Target, a DsbA family oxidoreductase from Nocardioides: MIIDIWADVAHLDSYLAKVAWESALAEWEHSDDVQIVWHSYQVDRPSTYDAHRLLHLAGTTGRGDVARELMMKSFVTEEESSTDRAVLLRLAGEAGLDPAAAEALLDSDEHGYDVRVDEATAAQIGFAEAPYLVIDRKYGVGGAQPTAVYLSALNYARDHENETPEERTASACGGACGSCGCGA

Starting minibinder: GPPDRMAPYVARFNRRTGEAEVKQADEDGGHLPPEDPDDVFIFVAAASRADAERKIAARSAKLRR

Computed backbone of the complex, before any changes:
């Protein structure tokens, strides 16, 4: 099961959804079958572009989850500036990123493409809200939801994982994978 | 809101036509099979079907093509 999450690190509802979502996975009996893919999304000002570029860097060394939690706590609960270079470098250091790599990123457009691809994918799906969660490219959960709703979405998606539109002519969606993203 | 009064609802929303069907996801018969390539599925917490329909309408307006 692949779960795609678009979230913004300076956005209150994105933080609330992360907490509720993590609680759902901690109690869900099939969580071992889950792969989570986080995507960058920017809701409002001030810009979180550089923070999201650092998140992509953190992901390359397995530090993505730690970095995201530190950034959300800083920007949402402590109201630190998401555009402040000193804040960004401190958070990168706390997440365990190489300090020289973090500085080089902020002096360049490194991982800027990755942020823009994530945002282009969001535009292609056509949601205009964050956070947005998609299970198996088929089931959407928009906005911050209670843990029980995330659990229900997980159970529903698992119980119906083999269902595709019978009237589709796209042969690539005839398997056990998600229906709407297959070879259409 | 009070979590003991909220239930999970699933909607099948067609992005091309704007048509939606809503069911309570944790009930027997809460199944909404995909019928069209433009169908997307949306989950919300709601106190009733009417509350779920209002929440789905607000969210789906942003998904319309």
């Amino acid at each position: 099961m692949i779960i795609d999450i678009w979230a913004d690190v300076a956005h209150l509802d994105s933080y609330l959804a992360k907490v509720a979502w993590e609680s759902a996975l901690a109690e869900w009996e099939h969580s071992d079958d889950v792969q989570i893919v986080w995507h960058s999304y920017q809701v409002d000002r001030p810009s979180t572009y550089d923070a999201h570029r650092l998140l992509h860097l953190a992901g390359t060394t397995g530090r993505g989850d730690v970095a995201r939690e530190l950034m959300m706590k800083s920007f949402v609960t402590e109201e630190e500036s998401s555009t402040d270079r000193a804040v960004l470098l401190r958070l990168a250091g706390e997440a365990g990123l190489d300090p020289a790599a973090a500085e080089a990123l902020l002096d360049s457009d490194e991982h800027g493409y990755d942020v823009r691809v994530d945002e282009a994918t969001a535009a292609q799906i056509g949601f205009a809200e964050a956070p947005y969660l998609v299970i198996d490219r088929k089931y959407g959960v928009g906005g911050a939801q209670p843990t029980a709703v995330y659990l229900s979405a997980l159970n529903y998606a698992r119980d119906h994982e083999n269902e595709t539109p019978e009237e589709r002519t796209a042969s690539a969606c005839g398997g056990a994978c998600g229906s709407c993203g297959c070879g259409a | 809101g009070p979590p003991d009064r909220m239930a999970p609802y699933v909607a099948r929303f067609n992005r091309r036509t704007g048509e939606a069907e809503v069911k309570q996801a944790d009930e027997d018969g809460g199944h909404l099979p995909p019928e069209d390539p433009d169908d997307v599925f949306i989950f919300v917490a709601a106190a009733s079907r009417a509350d779920a329909e209002r929440k789905i309408a607000a969210r789906s307006a942003k998904l319309r093509r």

The site includes the target's strand from K138 to G142, a helical face from A148 to H160, the segment from I125 to E129, and loop residues around P146 and P165. The binder's third strand pairs with the target's strand, flanked by contacts from its first strand, loops and helix. All structures and effects described here are model predictions, untested by experiment. Each step makes replacements in the binder, working from the best design so far, called the template.

Binder H31 rests on target H160 and hydrogen-bonds to E163, while binder P34 lies against E163, T164 and P165. What do H31Y and P34A do together?

Predicted affinity decreases sharply, and the model cannot place the variant reliably. Tyrosine may fit poorly where histidine bonds, and alanine lacks proline's rigidity, but their effects cannot be separated.

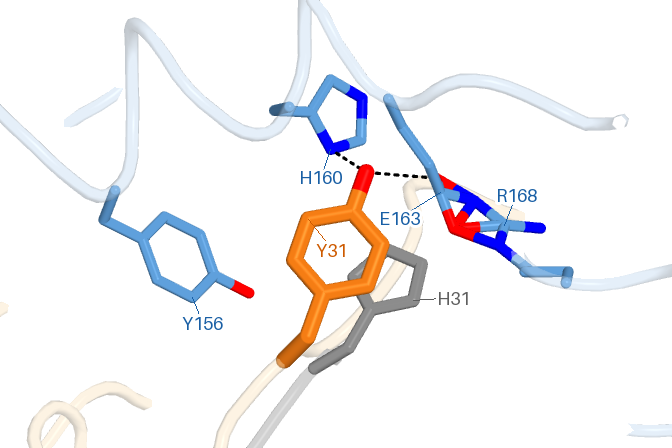
H31Y near target Y156, H160, E163 and R168, with the old side chain gray, the new one orange and target residues blue. The close-ups each come from a single predicted structure, whose polar contacts are dashed; the text goes by what most predictions agree on, which may be fewer bonds.

Binder A45 touches target P146 and bonds to Q145 through its backbone. What if A45F accompanies H31V, at the histidine beside target H160 and E163?

The pair is predicted to be severely damaging, leaving no trustworthy pose. Valine cannot make histidine's side-chain hydrogen bond, and phenylalanine may crowd the strand.

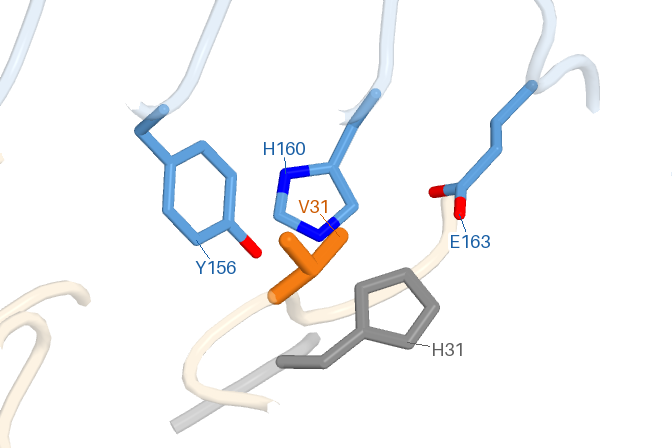
H31V overlaid on the template's pose, near target Y156, H160 and E163.

Binder K62 lies against target A128, and L63 against F127. How do the conservative replacements K62R and L63V fare?

They are predicted to weaken binding. R62 forms a salt bridge with target E129, but the shorter V63 only grazes G126. The lost hydrophobic contact may outweigh the new charge pair.

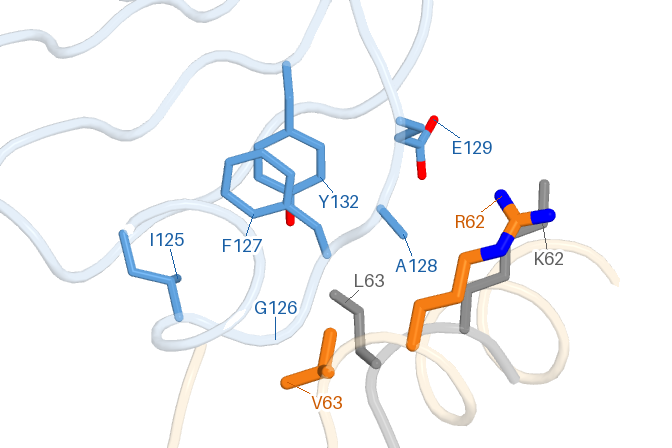
L63V and K62R beside target I125 to E129 and Y132.

In the binder's helix, R59 hydrogen-bonds to the backbone of target G142. What follows from R59L alone?

The predicted effect is negative. Leucine settles against target E129 and G142 but offers no hydrogen bond, which suggests that this polar spot is ill suited to a hydrocarbon side chain.

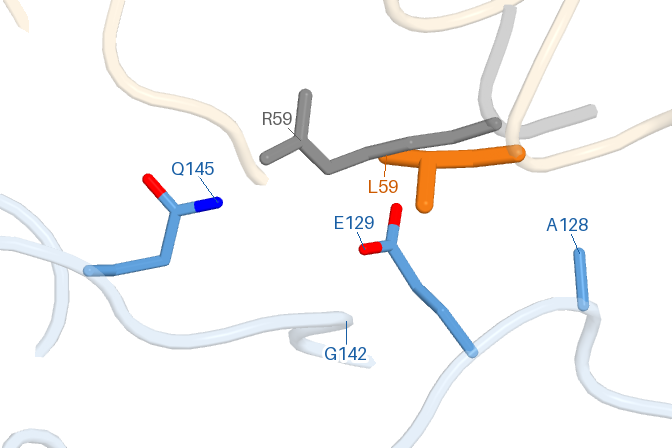
R59L near target A128, E129, G142 and Q145.

Binder P37 brushes target P165 and R168, and L63 contacts F127. What about P37Q with L63Y?

Predicted affinity decreases. Q37 lies along target R168 and bonds to its backbone, while Y63 touches F127 and hydrogen-bonds to Y132. However, binder R59 loses its bond to G142, so the new contacts may come at the cost of shifting the helix.

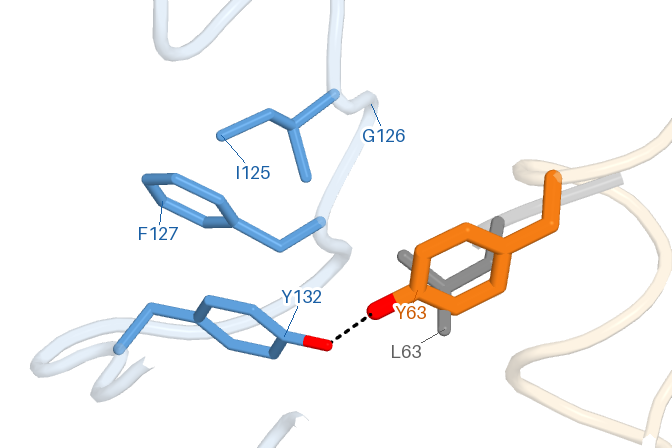
L63Y near target I125, G126, F127 and Y132.

G30, in a binder loop, makes only glancing contact with target Y156. What is the effect of G30L?

It is predicted to weaken binding greatly, and the pose becomes uncertain. The loop may need a backbone shape that glycine adopts easily, or may have no room for a side chain.

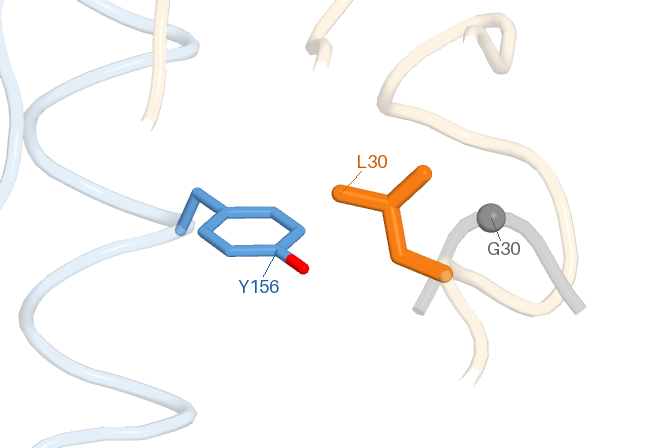
G30L overlaid on the template's pose, beside target Y156.

Binder G30 skims target Y156, P37 skims P165 and R168, and D39 has no lasting contact. How does the aromatic set G30F, P37W and D39W perform?

The predicted effect is strongly negative, with no dependable pose. Losing glycine could be enough, given the previous step, although the tryptophans may contribute.

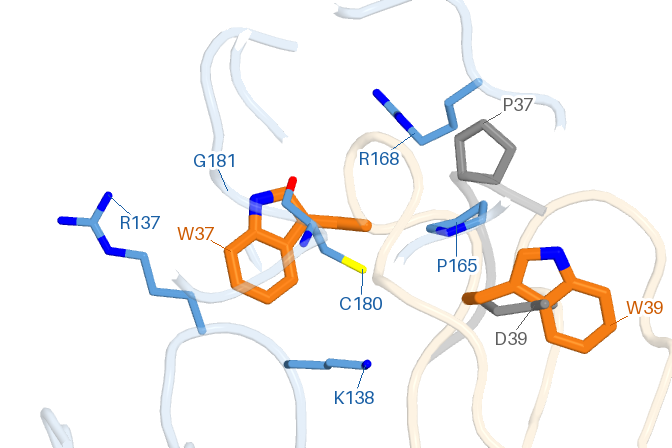
P37W and D39W overlaid on the template's pose, near target R137, K138, P165, R168, C180 and G181.

Binder P8 sits on target V149 and S152, A58 has no steady partner, and R59 bonds to G142. What comes of P8V, A58R and R59H?

Predicted affinity increases, and this variant becomes the template. V8 extends its contact to target A148, R58 finds no steady partner here, and H59 lightly touches E129 and G142. Binder F41 gains contact with Y156, and F43 trades V141 for S152. Valine suits a strand better than proline and may improve the fit against the target helix, though no replacement is isolated.

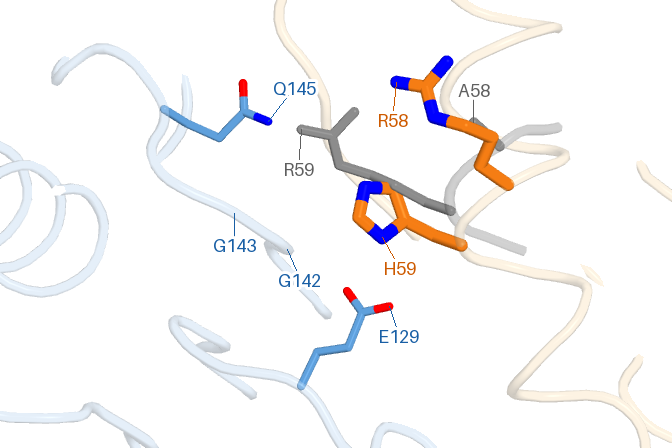
R59H and A58R near target E129, G142, G143 and Q145.

On the paired strand, binder V40 grazes target K138, while F43 nestles among Y139, S152, A153 and Y156 and shares backbone bonds with G140. What do V40L and F43N bring?

They are predicted to be highly damaging, and no reliable pose emerges. The likelier cause is F43N, since a small polar amide cannot fill a largely hydrophobic site as a ring does.

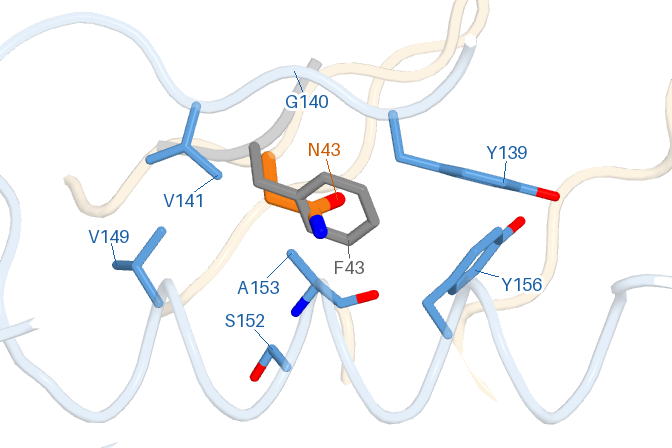
F43N overlaid on the template's pose, near target Y139, G140, V141, V149, S152, A153 and Y156.

Binder H59 is in slight contact with target E129 and G142. Where does H59N lead?

It is predicted to strengthen binding and is carried into the template. Asparagine just reaches target A128, E129 and G142, so the contacts do little to explain the gain. Taken with the leucine result, it suggests that a compact polar residue suits this position.

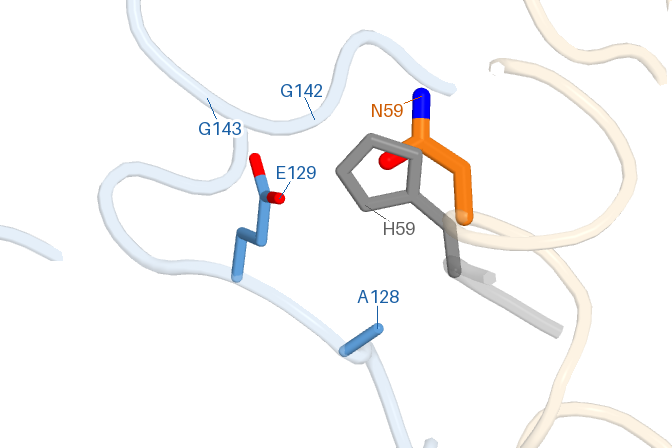
H59N near target A128, E129, G142 and G143.

Binder R15 bonds to the backbone of target I125, V40 grazes K138, and K62 now rests on G126. What happens with R15S, V40A and K62D?

Predicted affinity decreases. S15 loses steady contact, A40 still grazes K138, and D62 lies against F127 and A128. Binder I42 gains contact with G140, while V10 leaves Y156. Serine is probably too short to replace arginine's bond, and aspartate may be unwelcome near target E129.

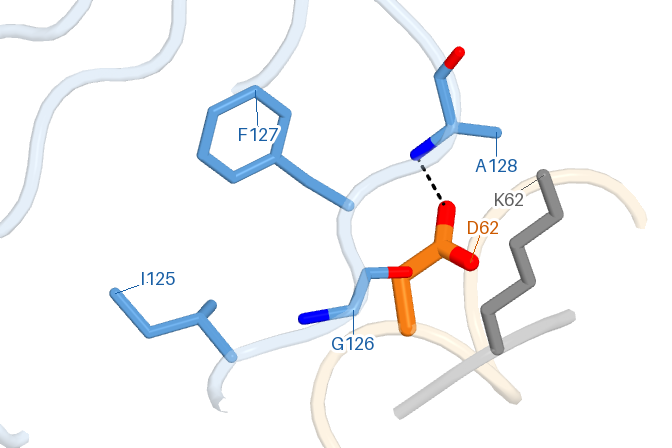
K62D beside target I125, G126, F127 and A128.

Binder P34 lies on target E163 and P165. How does P34Q compare?

It is predicted to be tolerated, with essentially no change, so the template keeps proline. Glutamine instead touches and hydrogen-bonds to target K138, apparently an even exchange.

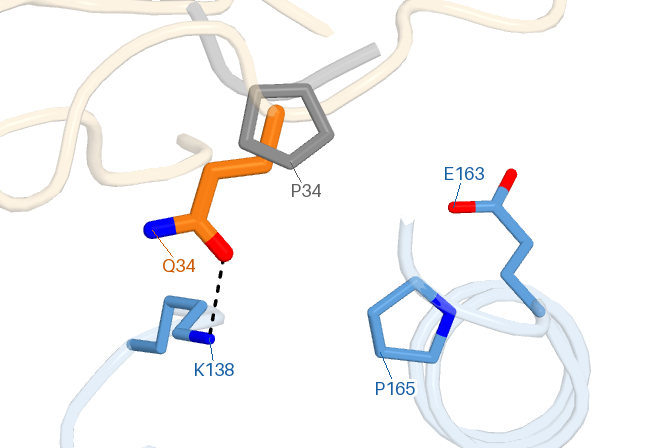
P34Q near target K138, E163 and P165.

In this template, binder D36 and R58 form salt bridges with target R168 and E129, respectively, and A45 contacts Q145 and P146. What results from D36I, A45Y and R58H?

The predicted effect is negative. I36 merely brushes P165, Y45 lies on P146 and V149 without the Q145 bond, and H58 touches A128 and hydrogen-bonds to E129. Binder V8 also loses A148, and R15 its bond to I125. The added nonpolar contact probably cannot repay the lost salt bridges and backbone bonds.

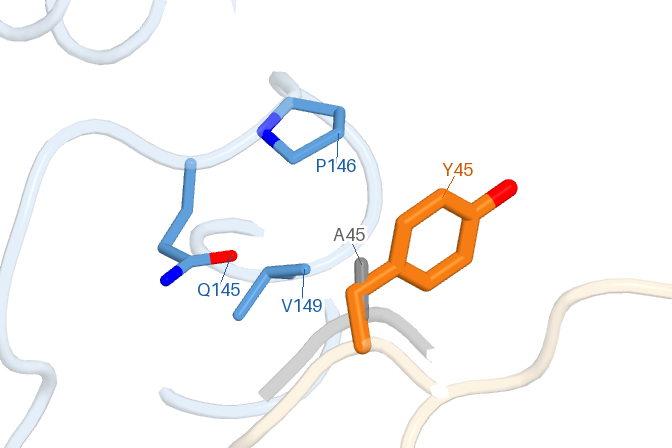
A45Y near target Q145, P146 and V149.

Binder V8 covers target A148, V149 and S152, while A61 has no steady partner. What do V8P and A61R do?

Predicted affinity decreases steeply. R61 reaches target A128, but P8 gives up A148. Proline also lacks the backbone NH used in strand pairing, which may matter more than that lost contact.

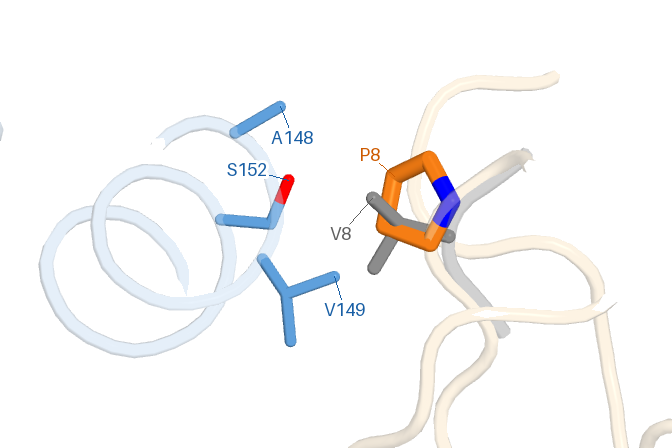
V8P against target A148, V149 and S152.

Binder D26 has no lasting contact, and E35 skims target P165. What if D26L and E35Q accompany V8P on the target's helical face?

This combination is predicted to weaken binding markedly. L26 grazes target S152, Q35 still skims P165, binder F43 regains V141, and P8 again loses A148. Two large losses sharing V8P point toward valine's importance, although neither tests it alone.

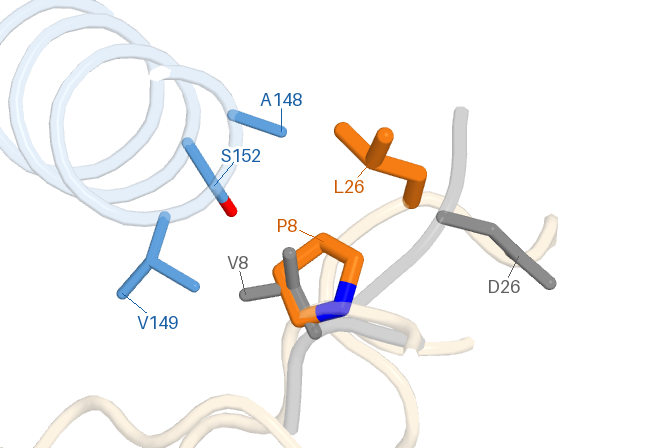
V8P and D26L, with target A148, V149 and S152.

Binder A25 has no steady partner, while F41 touches target K138, Y139 and Y156 and shares backbone bonds with K138 and G140. How do A25L and F41Y fare?

They are predicted to be advantageous, and both enter the template. L25 reaches target Y156 as binder V10 loses that contact, and Y41 retains phenylalanine's interactions. Leucine may cover the Y156 ring better, but a contribution from Y41 cannot be excluded.

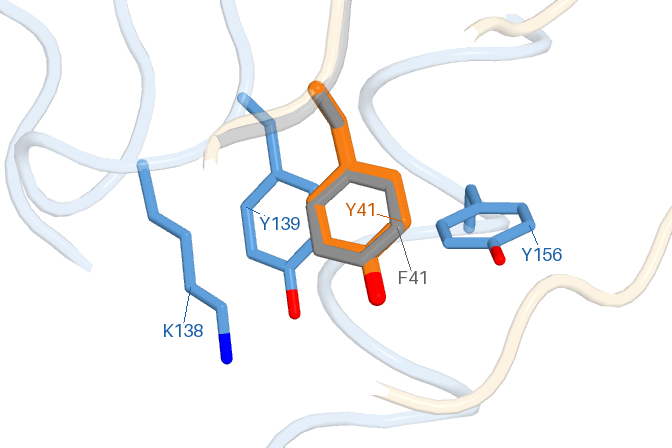
F41Y near target K138, Y139 and Y156.

This is the best design overall, carrying P8V, A25L, F41Y, A58R and R59N. Its modelled interface is confident, and its predicted affinity is much higher than the starting design's.

Final minibinder: GPPDRMAVYVARFNRRTGEAEVKQLDEDGGHLPPEDPDDVYIFVAAASRADAERKIARNSAKLRR

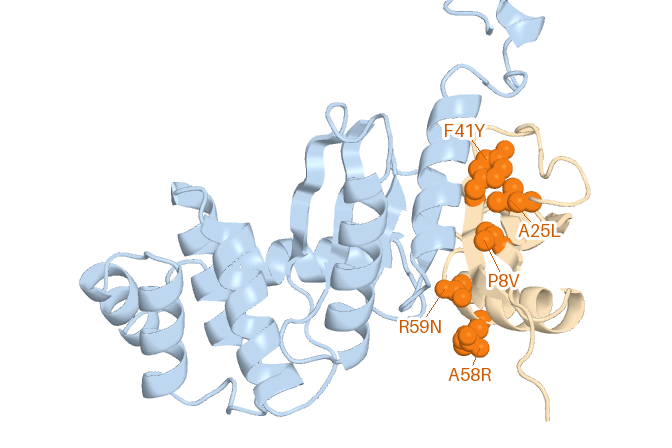
The final complex, with the target pale blue, the binder pale orange and side chains that differ from the start as orange spheres.

For this target, the predictions favor a binder strand that pairs with target K138 and G140 and presents aromatic residues at binder positions 41 and 43 to Y139 and Y156. Aliphatic residues surround this core: binder V8 on target A148 and V149, L25 on Y156, A45 on P146 and L63 near I125.

At the polar rim, the favored design has binder R15 bonded to target I125, H31 to H160 and E163, and the L32 backbone to Y156. Binder D36 and R58 form salt bridges with target R168 and E129. Position 59 does best with a small polar side chain, and position 34 accepts proline or glutamine.

The clearest replacements to avoid are leucine at binder positions 30 and 59. Evidence from combined replacements also argues against proline at 8, a small polar residue at 43, aromatic bulk at 30 or 45, and removing H31.